# Antibody Fv mutations against a Tylenchina cullin neddylation domain

The target is a cullin neddylation domain-containing protein from Tylenchina.

Target sequence: MDLLKLQTAIKSDGENKKEQQEIEQSLEEDRKVVIQAAIVRVMKMRKKLQHNTLITEVVEQVTIRFQPRINLIKKCIDLLMEKEYIKRDEEEKNAYELFLRFSLLLGDVLLGQ

Starting Fv, with heavy chain (HC) and light chain (LC) each numbered sequentially: VH: EVKLVESEGGLVQPGSSMKFSCTASGFNFELSQMAWVRQVPGKGLEWVANIGIFPNDTDYLDSLKSRFIISRDNAKNILYLQMSSLKSEDTATYYCARRSILKGLPYWGQGTTLTVSS VL: DIVMTQSQKFMSTSVGDRVSVTCKASQNIENYLAWYQQKPGQSPKALIYSASTRHSGVPDRFTGSGSGTDFTLTINNVQSEDLAYFCQQYYSGGTTFGGGTKLEIK

In silico complex, binder last:
């Protein structure tokens, strides 16, 4: 009986699954970076923008690289609010504003503009 | 190839309503921004309305906001312009266009003419 | 509202000439400026976006330049047809067009 071959096969299968998971996580992180950069670019240009309009314009910028999931864009908006790059408008609750102190960030560098 | 084809135009009387449609093909319509632009004979171009990927993501020329409604049917790939309380000054050729934040209005339909005359 | 001004409504020129069509914005629009060509009885055709980038299939005899408030469309080797050219801003607060410039070919 070749128990060593069985153990080797199990290790190889586990290493392939781990490697595939690492690739998928890296791809998702790359997509999040691209989406966050696009959000910042749109907000720099528009300064104040309704939620649905922001998503619409981000989709256009991102689609040249990959077809974005709308829910991923929403998550990236929440991440940027948590990081205090953008905030909800005080008067118009369904709109966003850019924090002035972060106007020079990721978008210009990551999109190469 | 990107194609935008507006419905036939018409002659209507002041106070009437009219609805134009624009059939889109050759691109992902439901993920694209769209616009209407009009042109009075012998004059310049005037933006009418934009619509984003959501039905309520609309914007209008202020003077038209109360009378014109832009809408879309993503299942049929059709853009609409509903016009009510028409006036002689609405006489123009109306163009369906694909809108791009990066490139302006890269693709235009052939245009359709509305004449509002008593 | 951002007002786009094309100060020359008509320009006389000849086949083969070099012509410059100007467009001025009432405020800084960075490079969010497009140019369109319109032949009689036809819809507008996109020529230039981002002030200086040609759309695919547009001949290199069309050159866009400028940024901020002052923009120019340069047309080399003018051809024999009666054409109009429009600028458009798409910066923010909606979109507006210049009044247009028509070339009169002699």
């Amino acid at each position: 009986m070749d128990l060593l071959k069985l153990q080797t096969a199990i290790k190889s299968d586990g290493e392939n699954k781990k490697e595939q998971q690492e690739i998928e996580q890296s791809l998702e992180e790359d997509r999040k970076v691209v989406i966050q950069a696009a959000i910042v670019r749109v907000m720099k240009m528009r300064k104040k923008l309704q939620h649905n309009t922001l998503i619409t314009e981000v989709v256009e910028q991102v689609t040249i690289r990959f077809q974005p999931r709308i829910n991923l864009i929403k998550k990236c908006i929440d991440l940027l609010m948590e990081k205090e790059y953008i905030k909800r408008d005080e008067e118009e609750k369904n709109a966003y504003e850019l924090f002035l102190r972060f106007s020079l960030l990721l978008g210009d560098v990551l999109l190469g503009q | 190839e990107v194609k935008l084809v507006e419905s036939e135009g018409g002659l209507v009387q002041p106070g009437s309503s009219m609805k134009f449609s624009c059939t889109a093909s050759g691109f992902n319509f439901e993920l694209s921004q769209m616009a209407w632009v009009r042109q009075v004979p012998g004059k310049g171009l005037e933006w009418v309305a934009n619509i984003g990927i959501f039905p309520n993501d609309t914007d209008y020329l202020d003077s038209l906001k109360s009378r014109f409604i832009i809408s879309r049917d993503n299942a049929k790939n059709i853009l609409y312009l509903q016009m009510s309380s028409l006036k002689s000054e609405d006489t123009a050729t109306y163009y369906c266009a694909r809108r791009s934040i990066l490139k302006g209005l890269p693709y235009w339909g052939q245009g359709t003419t509305l004449t509002v005359s008593s | 509202d951002i007002v786009m001004t094309q100060s020359q409504k008509f320009m006389s020129t000849s086949v083969g000439d070099r012509v410059s069509v100007t467009c001025k914005a009432s405020q800084n629009i960075e490079n969010y400026l497009a140019w369109y060509q319109q032949k009689p009885g036809q819809s507008p055709k996109a020529l230039i976006y981002s002030a200086s980038t040609r759309h695919s299939g547009v001949p290199d005899r069309f050159t866009g330049s400028g940024s901020g408030t002052d923009f120019t469309l340069t047309i080399n080797n003018v051809q024999s047809e009666d054409l109009a050219y429009f600028c458009q801003q798409y910066y923010s607060g909606g979109t507006t067009f210049g009044g247009g410039t028509k070339l009169e070919i002699k």

All structures and outcomes described here come from computation, and none has been measured experimentally.

## 1. HC Phe54→Gln

By the model's reckoning, the HC Phe54→Gln candidate is a weaker binder than its parent, the starting design. In CDR-H2, Phe54 rests against the target's helical residues Asn52 and Ile55. With Gln, the antibody cannot be placed reliably on the target. A polar amide is probably a poor partner for the hydrophobic Ile55.

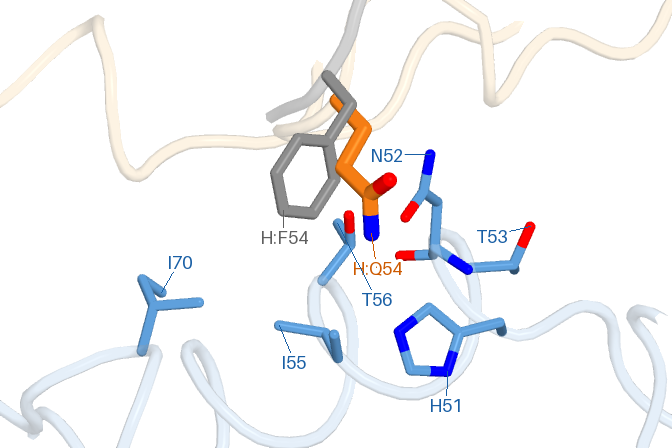
HC Phe54→Gln is overlaid on the parent's pose near target Asn52 and Ile55, with the old side chain gray, the new one orange and target residues blue. In every panel, a dashed line is a polar contact in that particular model; the text counts only contacts that most of the models share.

## 2. HC Ile53→Trp

For HC Ile53→Trp, the predicted call is worse. Ile53, also in CDR-H2, lies against target Thr56 and Val59, and its backbone hydrogen-bonds to Thr56. The candidate has no dependable pose, suggesting that the indole is too bulky for this stretch of helix.

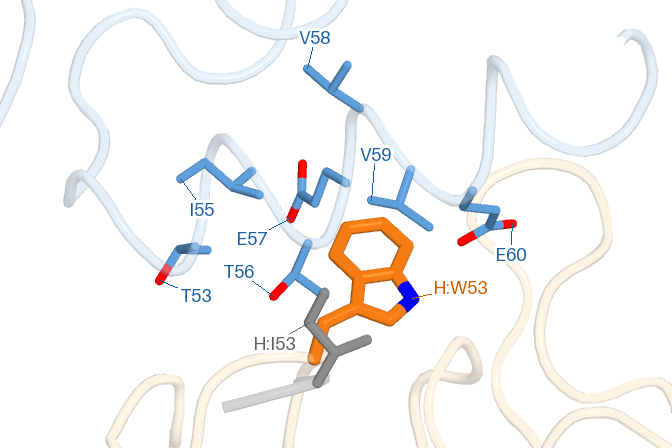
HC Ile53→Trp is overlaid on the parent's pose beside target Thr56, Val59 and Glu60.

## 3. HC Ser100→Ala

If HC Ser100→Ala is introduced, the expected verdict for binding is impairment. Ser100 in CDR-H3 hydrogen-bonds to target Glu60, whereas the Ala candidate yields only an uncertain complex. A lone methyl group may offer too little, in polarity or reach, to engage the glutamate.

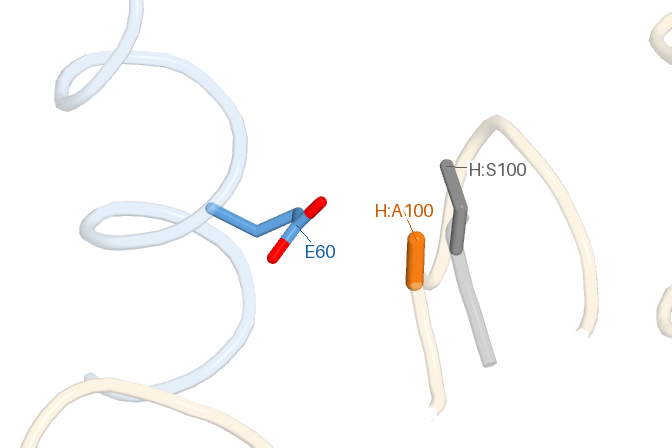
HC Ser100→Ala is shown with target Glu60.

## 4. HC Asp57→Thr

Here HC Asp57→Thr is examined, and it diminishes predicted binding. From CDR-H2, Asp57 contacts target Asn52 and Thr53 and hydrogen-bonds to Thr53 and Thr56. No reliable arrangement emerges with Thr, whose branched, neutral side chain may be less able than a carboxylate to pair with the target's hydroxyls.

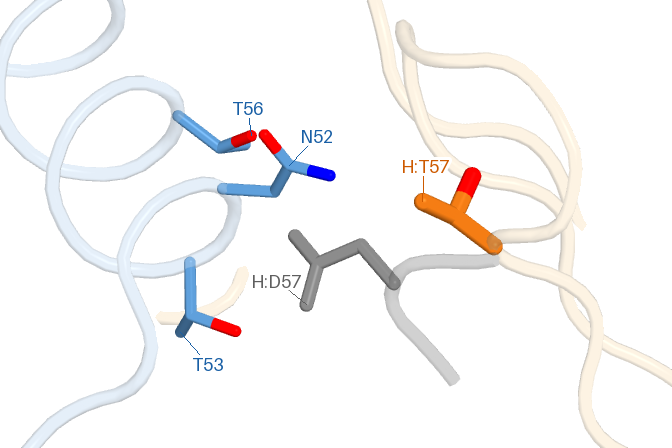
HC Asp57→Thr is shown with target Asn52, Thr53 and Thr56.

## 5. HC Asn56→Asp

Against the target, the HC Asn56→Asp candidate is predicted to perform worse than the parent. Asn56 in CDR-H2 hydrogen-bonds to target Asn52, and the mutation leaves the binding geometry unresolved. Asp has a similar shape, but lacks the amide donor and adds a negative charge next to HC Asp57. Either difference could be responsible.

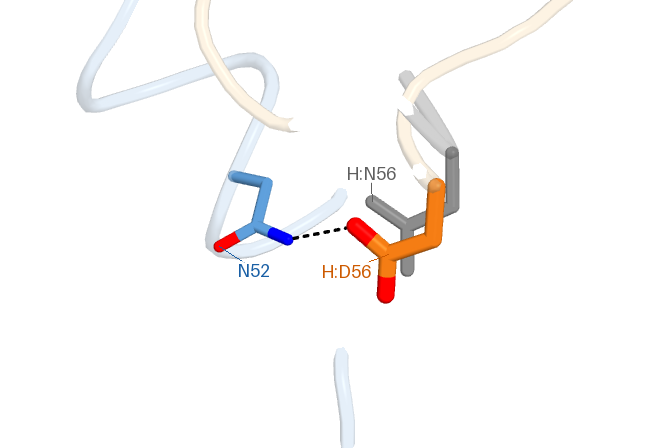
HC Asn56→Asp is shown with target Asn52.

## 6. HC Phe54→Tyr

Relative to the parent, HC Phe54→Tyr reduces modelled binding. Phe packs against target Asn52 and Ile55, but its hydroxylated counterpart gives no trustworthy pose. Taken with the Gln result, this suggests that the site disfavors a polar tip, even on an aromatic ring.

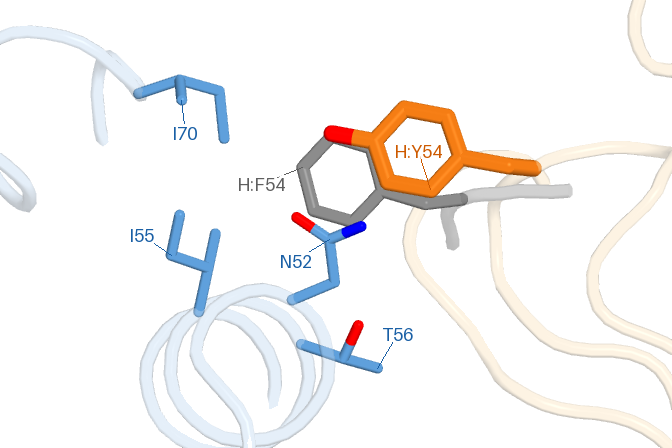
HC Phe54→Tyr is shown with target Asn52, Ile55, Thr56 and Ile70.

## 7. HC Ile101→Val

The model rates the HC Ile101→Val candidate a weaker binder than the parent. In CDR-H3, Ile101 leans on target Glu57 and Glu60, with a backbone hydrogen bond to Glu60. The Val complex is poorly defined. Shortening the side chain presumably sacrifices packing without offering the glutamates a polar partner.

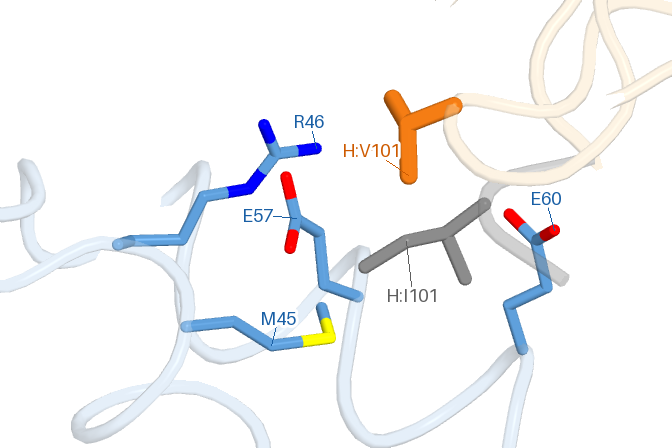
HC Ile101→Val is shown with target Met45, Arg46, Glu57 and Glu60.

## 8. HC Ile101→Asn

For HC Ile101→Asn, the computed call is far better. Asn keeps the packing against target Glu57 and the backbone bond to Glu60. It gives up Ile's packing on Glu60 but adds a hydrogen bond to Glu57. An amide donor plausibly suits this acidic surface better than either Ile or Val.

Contacts also shift elsewhere, so the gain may not be purely local. HC Asn28 now hydrogen-bonds to target Gln67, and LC Tyr32 packs against target Arg46. HC Ile53 loses its backbone bond to Thr56 and its contact with Val59, while HC Asp57 no longer rests on Asn52. This candidate becomes the parent.

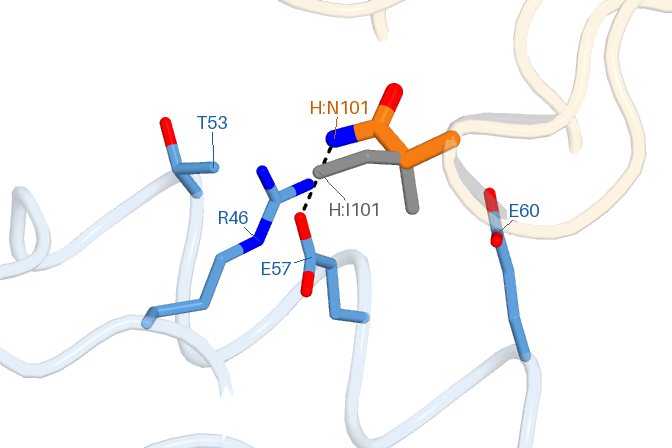
HC Ile101→Asn is shown near target Glu57 and Glu60, with the previous binder overlaid on the new pose.

## 9. HC Arg99→Ile

With HC Arg99→Ile introduced, the predicted verdict is severe impairment. Arg99 in CDR-H3 only grazes target Glu60, yet the Ile candidate has no convincing placement. So slight a contact does not explain the result. Arg may support the loop's shape or provide favorable charge near the target's glutamates.

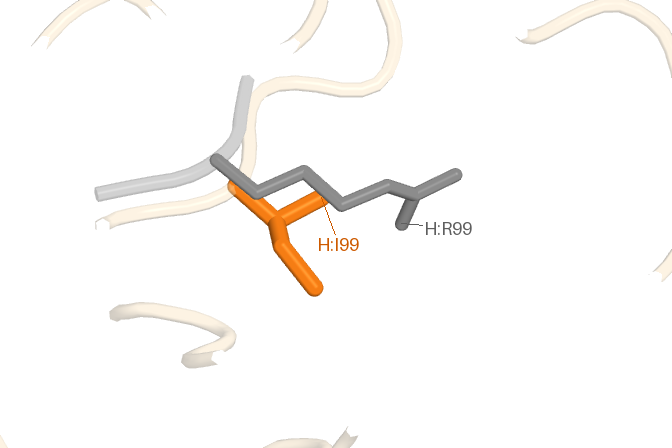
HC Arg99→Ile is shown with no target residue close enough to be drawn.

## 10. HC Leu102→Phe

The next mutation is HC Leu102→Phe, which enhances modelled binding. In CDR-H3, Leu102 touches target Glu60 and forms a backbone hydrogen bond to it. Phe lacks that bond but spreads across target Met45, Glu57, Glu60 and Gln61. The broad ring appears to compensate by covering the methionine and the aliphatic stems of the polar residues. The parent now carries HC Asn101 and Phe102.

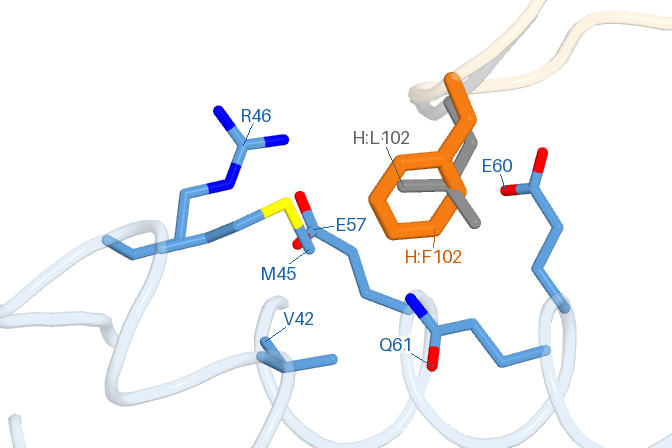
HC Leu102→Phe is shown with target Met45, Glu57, Glu60 and Gln61.

## 11. HC Asn101→Lys/LC Tyr32→Asp

The HC Asn101→Lys/LC Tyr32→Asp candidate is expected to perform far worse than the parent. The mutations replace the amide bonded to target Glu57 and the CDR-L1 tyrosine that packs against and hydrogen-bonds to target Arg46. Each new charge is opposite to that of its target neighbor, yet no credible complex forms in the model. Charge matching apparently cannot replace the existing fit, although this candidate does not separate the two effects.

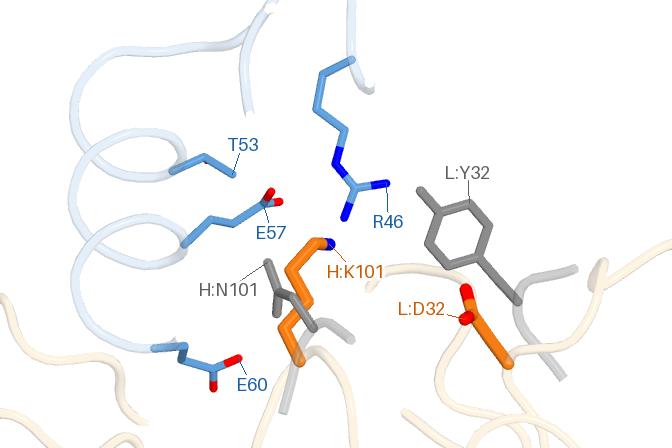
HC Asn101→Lys/LC Tyr32→Asp is shown with target Arg46, Thr53, Glu57 and Glu60.

## 12. HC Phe54→Leu/HC Ser100→Asn

Relative to the parent, HC Phe54→Leu/HC Ser100→Asn improves predicted binding. Leu54 retains Phe's contacts with target Asn52 and Ile55, consistent with a preference for nonpolar side chains there. Asn100 packs against target Glu60 in place of Ser's hydrogen bond, so that bond is dispensable in this setting. HC Ile53 also regains contact with target Val59. Neither mutation is tested alone, so the credit belongs to the pair, and both join the parent.

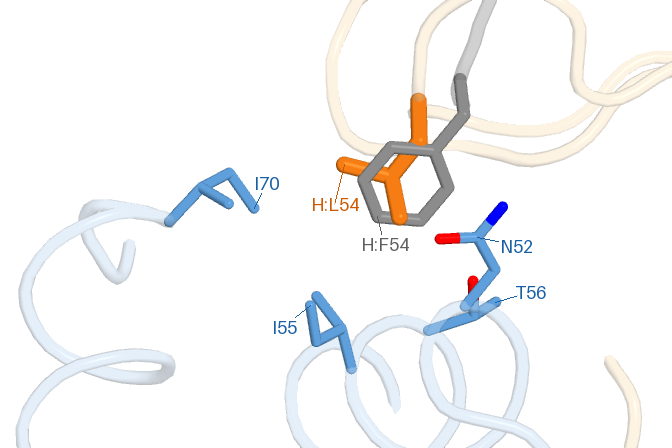
The HC Phe54→Leu mutation is shown with target Asn52, Ile55, Thr56 and Ile70.

## 13. HC Ser32→His

By the model's estimate, the HC Ser32→His candidate binds about as well as the parent. Neither side chain at this CDR-H1 position contacts the target consistently, which probably explains the tolerance. HC Asn28 loses its packing against target Gln67 without evident cost. The mutation is not kept.

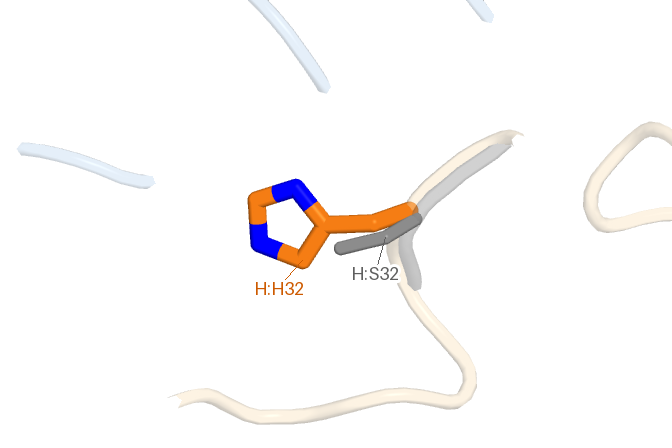
HC Ser32→His is shown with no target residue within drawing range.

## 14. LC Tyr32→Asp

For LC Tyr32→Asp alone, the predicted call is far worse. Tyr offers target Arg46 both a hydrogen bond and a packing surface, and without it the pose becomes uncertain. Asp could form a salt bridge in principle, but is probably too short and lacks a ring to support the arginine. This mutation could by itself account for the result of candidate 11, leaving the effect of HC Lys101 unknown.

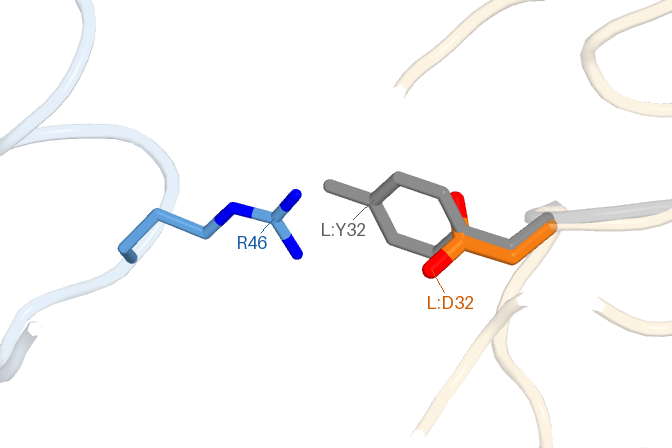
LC Tyr32→Asp is overlaid on the parent's pose beside target Arg46.

## 15. LC Thr95→Gly

If LC Thr95→Gly is introduced, the computed verdict is essentially no change. This CDR-L3 position makes no lasting target contact with either residue, so there is presumably little to gain or lose. The parent is retained.

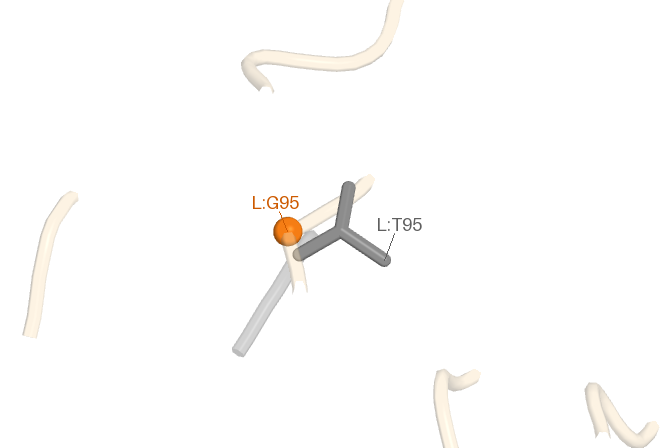
LC Thr95→Gly is shown with no target residue near enough to appear.

## Final design and target preferences

The best design is candidate 12, carrying HC Phe54→Leu/Ser100→Asn/Ile101→Asn/Leu102→Phe. It has a confidently modelled interface and is predicted to bind far better than the starting Fv.

Final sequence: VH: EVKLVESEGGLVQPGSSMKFSCTASGFNFELSQMAWVRQVPGKGLEWVANIGILPNDTDYLDSLKSRFIISRDNAKNILYLQMSSLKSEDTATYYCARRNNFKGLPYWGQGTTLTVSS VL: DIVMTQSQKFMSTSVGDRVSVTCKASQNIENYLAWYQQKPGQSPKALIYSASTRHSGVPDRFTGSGSGTDFTLTINNVQSEDLAYFCQQYYSGGTTFGGGTKLEIK

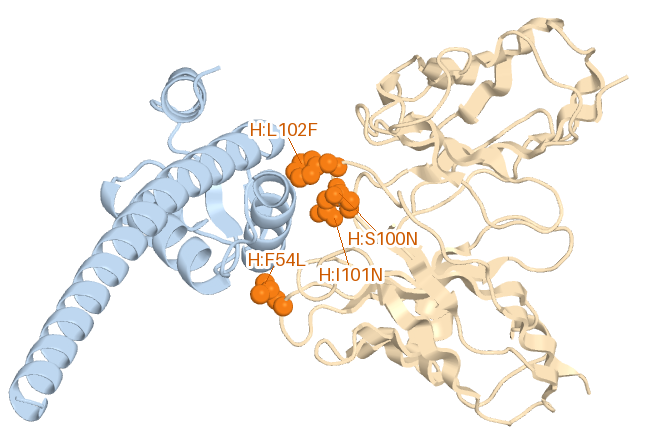
The final complex is shown with the target pale blue, the binder pale orange and the side chains that differ from the start as orange spheres.

The predictions favor an interface centered on target Glu57 and Glu60 and approached by CDR-H3. The preferred residues are a neutral hydrogen-bond donor at HC 101 and an aromatic ring at HC 102 that extends to target Met45 and Gln61. Target Glu60 also receives packing from HC Asn100 and a hydrogen bond from HC Gln33.

Around this center, the predictions favor moderately sized nonpolar side chains: HC Leu54 against target Asn52 and Ile55, and HC Ile53 and Leu31 against target Val59. Target Arg46 is best served, among the residues tried, by the ring and hydroxyl of LC Tyr32. HC Asn28 bonds to Gln67 in a target loop.

The changes disfavored in the predictions are polar groups at HC 54, Trp at HC 53, trimming HC 100 to Ala or HC 101 to Val, and replacing LC Tyr32 with Asp. HC Asn56, Asp57 and Arg99 are not prominent in the final interface, but each resists the one substitution tried, so the predictions favor leaving them in place.